# Refining an antibody Fv against a DUF1501 protein

The starting design is an antibody Fv whose heavy chain (HC) and light chain (LC) close around a loop of the target, a DUF1501 domain-containing protein from Actinomycetota. All structures and binding outcomes here are computational estimates, and none has been measured.

Target sequence: MELRFTNELIEWRGPAPFYFIQTPADITEEIKVIAAAKTYGWGVLHTNVTINTTQWKTALIPKDGAYLVPIKNAIRLPQKLELGQRVDVRLSFDL

Starting design: VH: QVQLVQSGAEVKKPGASVKVSCKAFGYTFTDYLIHWVRQAPGQGLEWVGWIAPEYGVTNYAQKFQGRVTMTRDTSISTAYMELSRLRSDDTAVYYCARGPTSEDDKIIWGQGTMVTVSS VL: DIQMTQSPSSVSASVGDRVTIACRASESIRSGLNWYQQRPGKAPQLLIYAASNLASGVPSRFSGSGSGTDFTLTINSLQPEDFATYYCQQATGDPLTFGGGTKLEIK

Numbering is sequential along each chain, and residues without an HC or LC label belong to the target. The target loop runs from Thr39 to Val44. Its Trp42 reaches between the antibody domains, Tyr40 lies against LC Tyr49 and HC Asp105, and Val44 forms backbone hydrogen bonds with HC Pro100 and HC Ser102. Alongside, CDR-H2 covers a hydrophobic patch including Trp12, Phe18, Phe20 and Ile61.

## HC Gly99 to Gln and HC Ser102 to Leu

Predicted affinity falls sharply from the start. In CDR-H3, the glycine grazes Trp42, while the serine hydrogen-bonds to Val44 and His46. Larger side chains may crowd this close fit, and leucine has no hydroxyl, but the design cannot be placed reliably enough to tell.

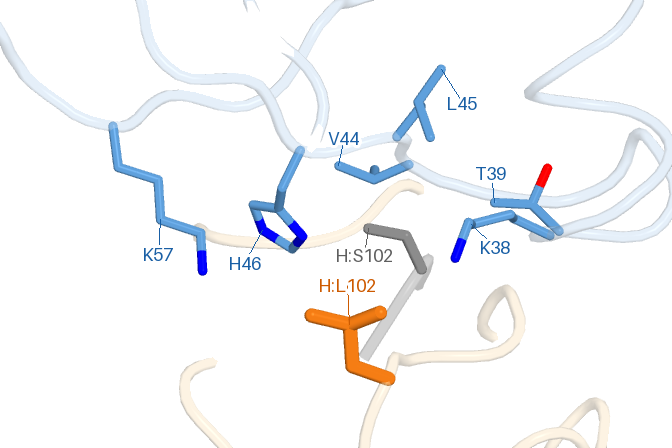
HC Ser102 to Leu, laid onto the earlier pose near Val44, Leu45 and His46, with the old side chain gray, the new one orange and target residues blue. In every panel, a dashed line is a polar contact in that particular model; the description keeps to bonds found in a majority of the models.

## HC Glu103 to Trp, LC Tyr49 to Ile and LC Gln89 to Met

This design is a poorer predicted binder than the start. The tryptophan in CDR-H3 still touches His46 but gives up a salt bridge to Lys57. The framework isoleucine keeps Tyr40 and loses Ala37, while the methionine in CDR-L3 replaces a hydrogen bond to Trp42 with packing. Any of these losses could contribute.

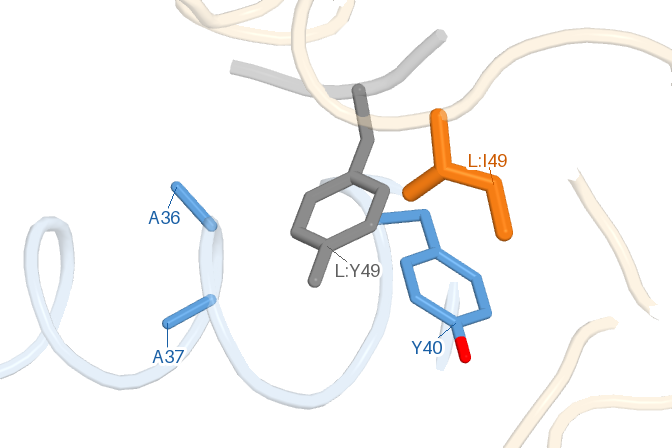
LC Tyr49 to Ile beside Ala36, Ala37 and Tyr40.

## HC Pro100 to Phe and LC Ala91 to Tyr

The pair is predicted to be very damaging. The tyrosine in CDR-L3 adds contact with Ala36 and Tyr40, but the phenylalanine loses proline's contact with Gly43, and the backbone bonds from CDR-H3 to Val44 disappear. The bulky ring may push the backbones apart.

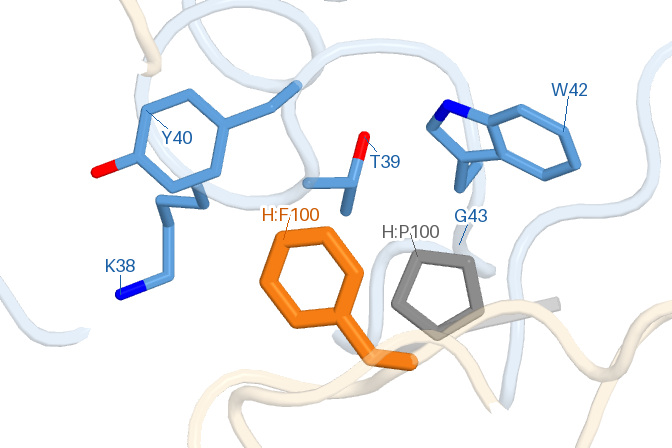
HC Pro100 to Phe among Thr39, Tyr40, Trp42 and Gly43.

## HC Trp50 to Val and HC Pro100 to Met

Predicted affinity falls far below that of the start. In CDR-H2, the tryptophan rests on Ile61 and Pro62, whereas the much smaller valine finds no lasting contact. The methionine retains only Thr39 and Tyr40, and the backbone pairing with Val44 is again lost.

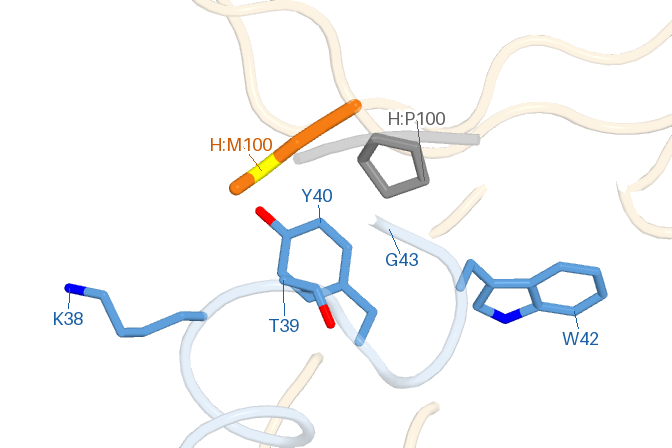
HC Pro100 to Met near Lys38, Thr39, Tyr40 and Trp42.

## HC Asp31 to Val, HC Pro100 to Met and LC Tyr49 to Val

These swaps are expected to hurt badly. HC position 31, in CDR-H1, only skims Val44 either way. The methionine keeps its backbone bond to Val44 this time but loses Gly43, and HC Ser102 slips from Leu45 and the His46 backbone. LC Val49 no longer reaches Ala37.

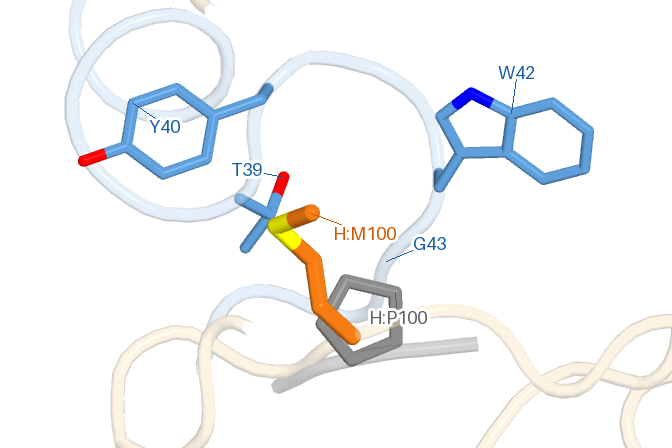
HC Pro100 to Met with Thr39, Tyr40, Trp42 and Gly43.

## HC Pro100 to Val and LC Ala91 to Tyr

This combination is predicted to be tolerated, with no clear gain, so the start remains the best design so far. The valine keeps the backbone bond to Val44 and adds one to Trp42. Because the phenylalanine design also carries LC Tyr91, the difference between them lies at HC position 100, where a compact side chain appears to fit better.

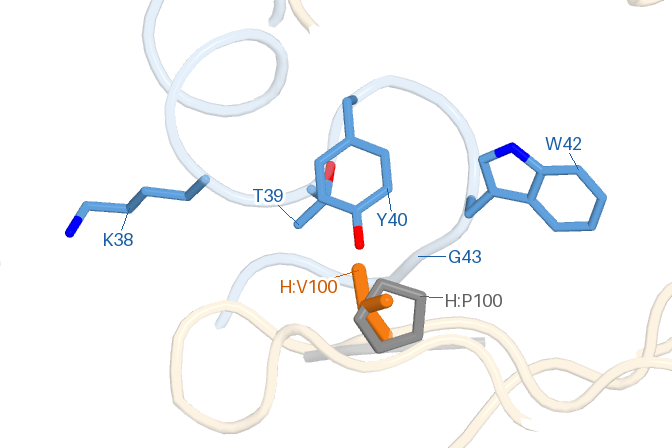
HC Pro100 to Val beside Thr39, Tyr40, Trp42 and Gly43.

## HC Glu54 to Asp and LC Ala91 to Asn

The result is a much poorer predicted binder than the start. The aspartate in CDR-H2 preserves a salt bridge to Lys72, and the asparagine stays against Gly41 while adding a hydrogen bond to the Tyr40 backbone. These contacts do not explain the decline.

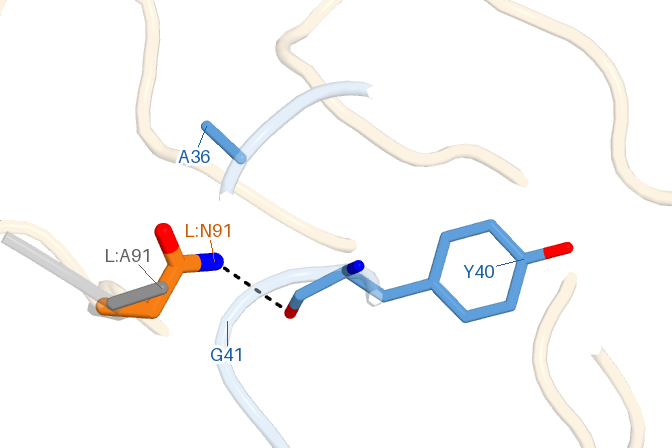
LC Ala91 to Asn near Ala36, Tyr40 and Gly41.

## LC Asn34 to Thr and LC Tyr49 to Asp

Predicted affinity falls. The threonine in CDR-L1 loses asparagine's hydrogen bond to the Tyr40 backbone, the aspartate loses Ala37, and LC Leu46 no longer rests on Tyr40. Shorter side chains and an added charge probably make a less suitable pocket for this target ring.

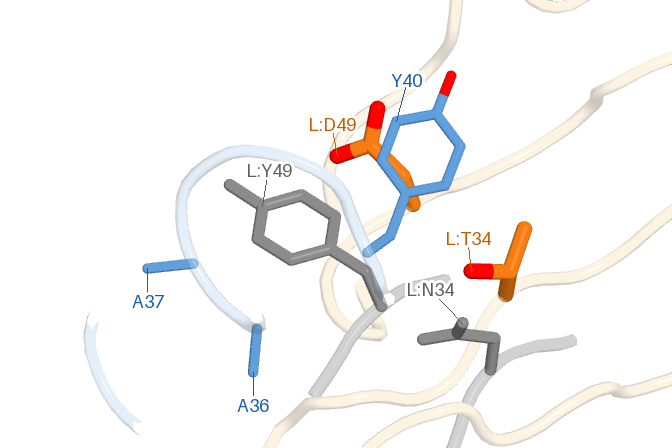
LC Tyr49 to Asp and LC Asn34 to Thr around Ala37 and Tyr40.

## HC Asp31 to Ser, HC Tyr55 to Arg and LC Tyr49 to Glu

Together these are predicted to be severely damaging, and no dependable binding arrangement emerges. Originally, HC Tyr55 in CDR-H2 covers Phe18, Phe20, Ile61 and Pro70, and LC Tyr49 covers Ala37 and Tyr40. Charged side chains are plausibly poor substitutes on such nonpolar surfaces.

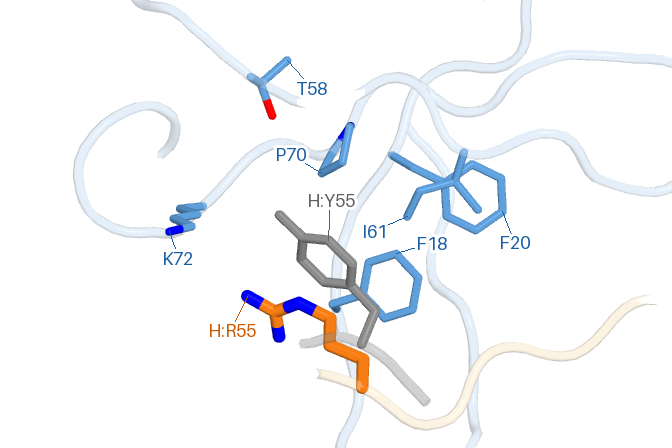
HC Tyr55 to Arg with Phe18, Phe20, Ile61 and Pro70.

## HC Val57 to Leu and HC Asp105 to Asn

Predicted affinity rises sharply, making this the best design so far, and both swaps carry forward. The asparagine in CDR-H3 keeps aspartate's hydrogen bond and packing with Tyr40 and adds a bond through its own backbone. The leucine in CDR-H2 stays on Trp12 and Phe20, though it leaves Ile61 and Lys63. A neutral amide beside Tyr40, a larger hydrophobic group on the aromatic patch, or both may account for the gain.

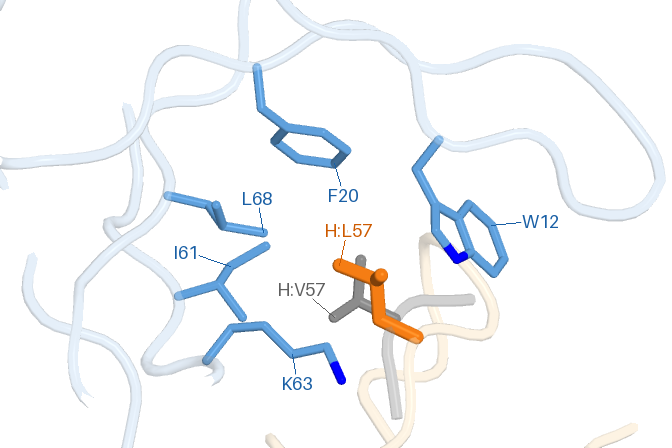
HC Val57 to Leu among Trp12, Phe20, Ile61 and Lys63.

## HC Leu33 to Thr and LC Tyr49 to Trp

Against the new best design so far, this pair is expected to hurt greatly. The tryptophan retains tyrosine's partners, but the threonine in CDR-H1 keeps only Val44, losing Gly43 and Pro62. Framework packing around Trp42 also thins, suggesting that the target loop sits less snugly.

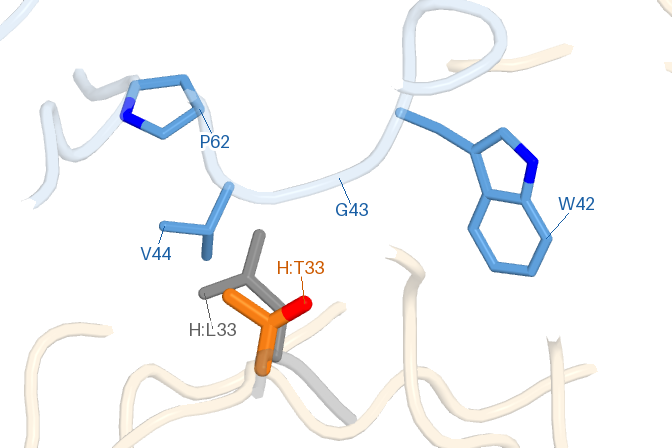
HC Leu33 to Thr near Trp42, Gly43, Val44 and Pro62.

## LC Gly32 to Asn, LC Ala91 to Thr and LC Leu96 to Tyr

These swaps are predicted to be advantageous, and all three are kept. The asparagine in CDR-L1 only brushes Lys32 and Ala36. In CDR-L3, the threonine stays against Gly41 and the tyrosine takes leucine's place on Trp42. That target ring gains contact with HC Trp47 while losing HC Val37 and a hydrogen bond to LC Tyr36. A more aromatic pocket may suit it, although no swap is tested alone.

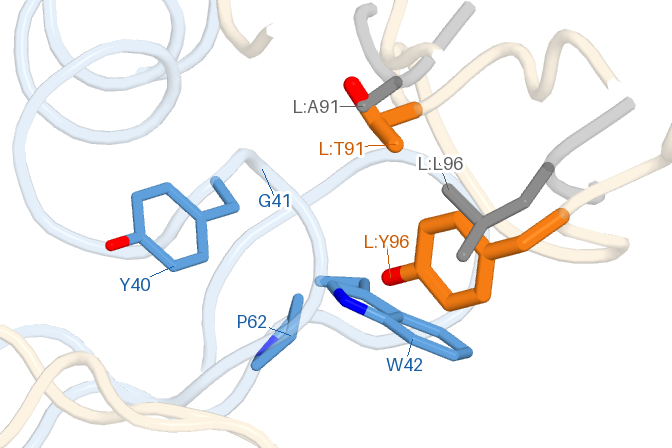
LC Leu96 to Tyr and LC Ala91 to Thr beside Tyr40, Gly41 and Trp42.

## HC Glu54 to Gln and LC Thr92 to Tyr

This is a better predicted binder and becomes the best design so far. The glutamine gives up the Lys72 salt bridge and merely grazes Phe18. In CDR-L3, the threonine hydrogen-bonds only to Lys32; the tyrosine keeps the backbone bond, lies against Glu29 and Lys32, and hydrogen-bonds to Glu29. Its longer reach along the target helix may outweigh the lost charge pair.

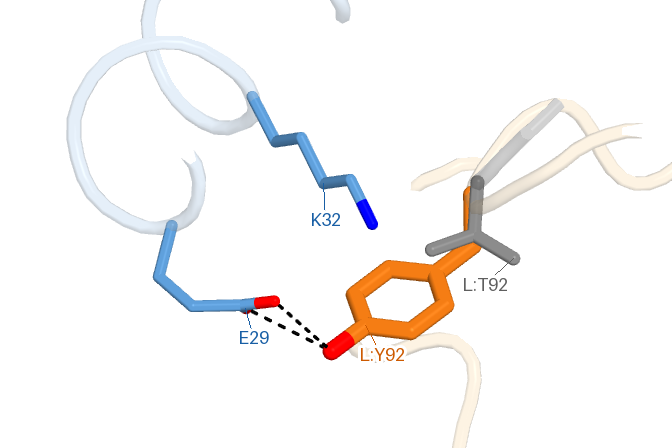
LC Thr92 to Tyr alongside Glu29 and Lys32.

## HC His35 to Tyr and LC Tyr96 to Phe

Predicted affinity falls relative to the best design so far. Both new rings still touch Trp42, and the tyrosine in CDR-H1 preserves histidine's bond to its backbone. However, HC Trp109 and LC Gln89 lose their packing on Trp42, so even related side chains may disturb the pocket's shape.

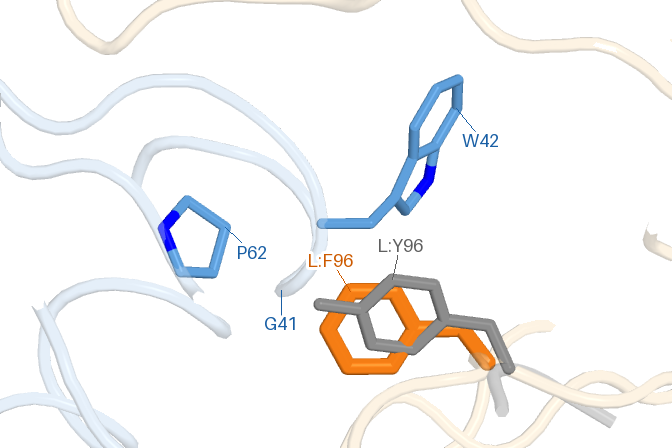
LC Tyr96 to Phe near Gly41, Trp42 and Pro62.

## HC Gln54 to Ala and LC Thr91 to Leu

The pair is expected to hurt and is not kept. Alanine, like glutamine, hardly meets Phe18. The leucine retains Gly41 but loses threonine's hydrogen bond to the Tyr40 backbone and its contact with Trp42, making the missing hydroxyl a plausible contributor.

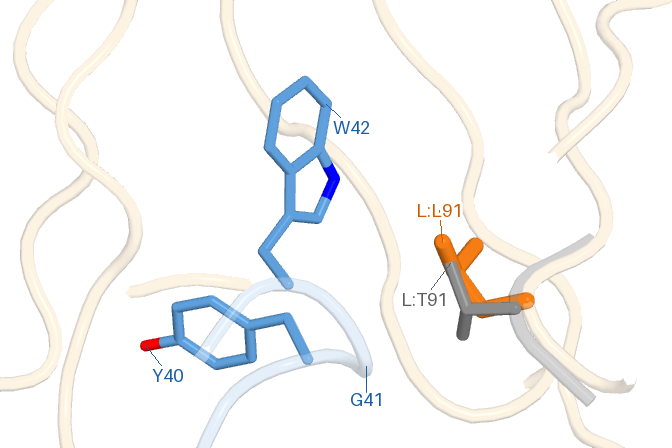
LC Thr91 to Leu with Tyr40, Gly41 and Trp42.

## LC Arg30 to Phe and LC Tyr92 to Leu

This design is a poorer predicted binder than the best design so far. The arginine in CDR-L1 forms a salt bridge with Glu29, whereas phenylalanine makes no stable contact. The leucine touches Lys32 but lacks tyrosine's hydrogen bonds. Nonpolar side chains appear ill suited to this charged face of the helix.

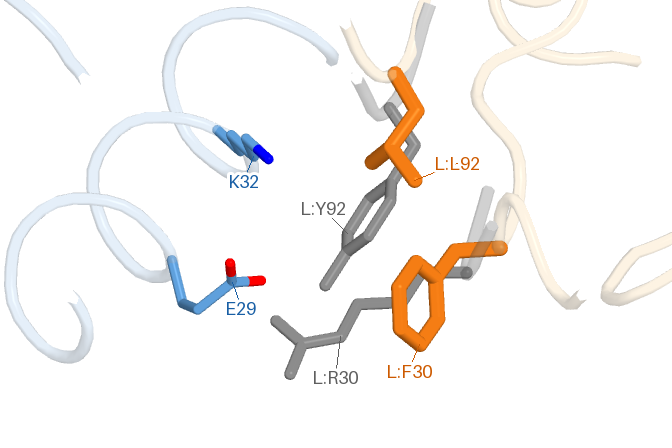
LC Tyr92 to Leu and LC Arg30 to Phe beside Glu29 and Lys32.

## What this target wants from a binder

The best design overall, a far better predicted binder than the start, carries HC Gln54, HC Leu57, HC Asn105, LC Asn32, LC Thr91, LC Tyr92 and LC Tyr96.

Final design: VH: QVQLVQSGAEVKKPGASVKVSCKAFGYTFTDYLIHWVRQAPGQGLEWVGWIAPQYGLTNYAQKFQGRVTMTRDTSISTAYMELSRLRSDDTAVYYCARGPTSEDNKIIWGQGTMVTVSS VL: DIQMTQSPSSVSASVGDRVTIACRASESIRSNLNWYQQRPGKAPQLLIYAASNLASGVPSRFSGSGSGTDFTLTINSLQPEDFATYYCQQTYGDPYTFGGGTKLEIK

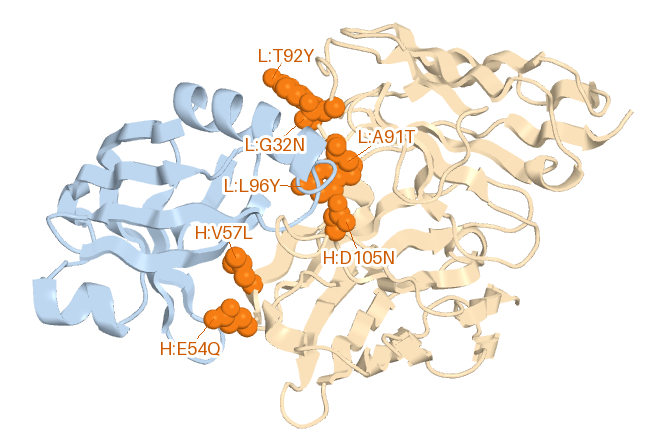
The final complex, with the target pale blue, the binder pale orange and side chains that differ from the start as orange spheres.

The predictions favor a close fit around the target loop. Trp42 sits in a largely aromatic pocket that includes HC His35, HC Trp47, HC Trp109 and LC Tyr96. Tyr40 is best served by the ring of LC Tyr49 and neutral hydrogen-bonding partners at HC Asn105, LC Asn34 and LC Thr91. A compact proline or valine at HC position 100, together with HC Ser102, maintains the backbone pairing with Val44.

On either side, the favored chemistry matches the surface: HC Tyr55 and HC Leu57 cover the hydrophobic patch, while LC Arg30 and LC Tyr92 offer charge and hydrogen bonds to the helix at Glu29. The Lys72 salt bridge appears dispensable.

The predictions disfavor designs with long or bulky residues at HC position 100, smaller ones replacing HC Leu33 or HC Trp50, charges in place of the interface tyrosines, or nonpolar groups facing Glu29. Every design that replaces LC Tyr49 also fares worse. Because the swaps come in groups, most of these preferences are inferred from combinations.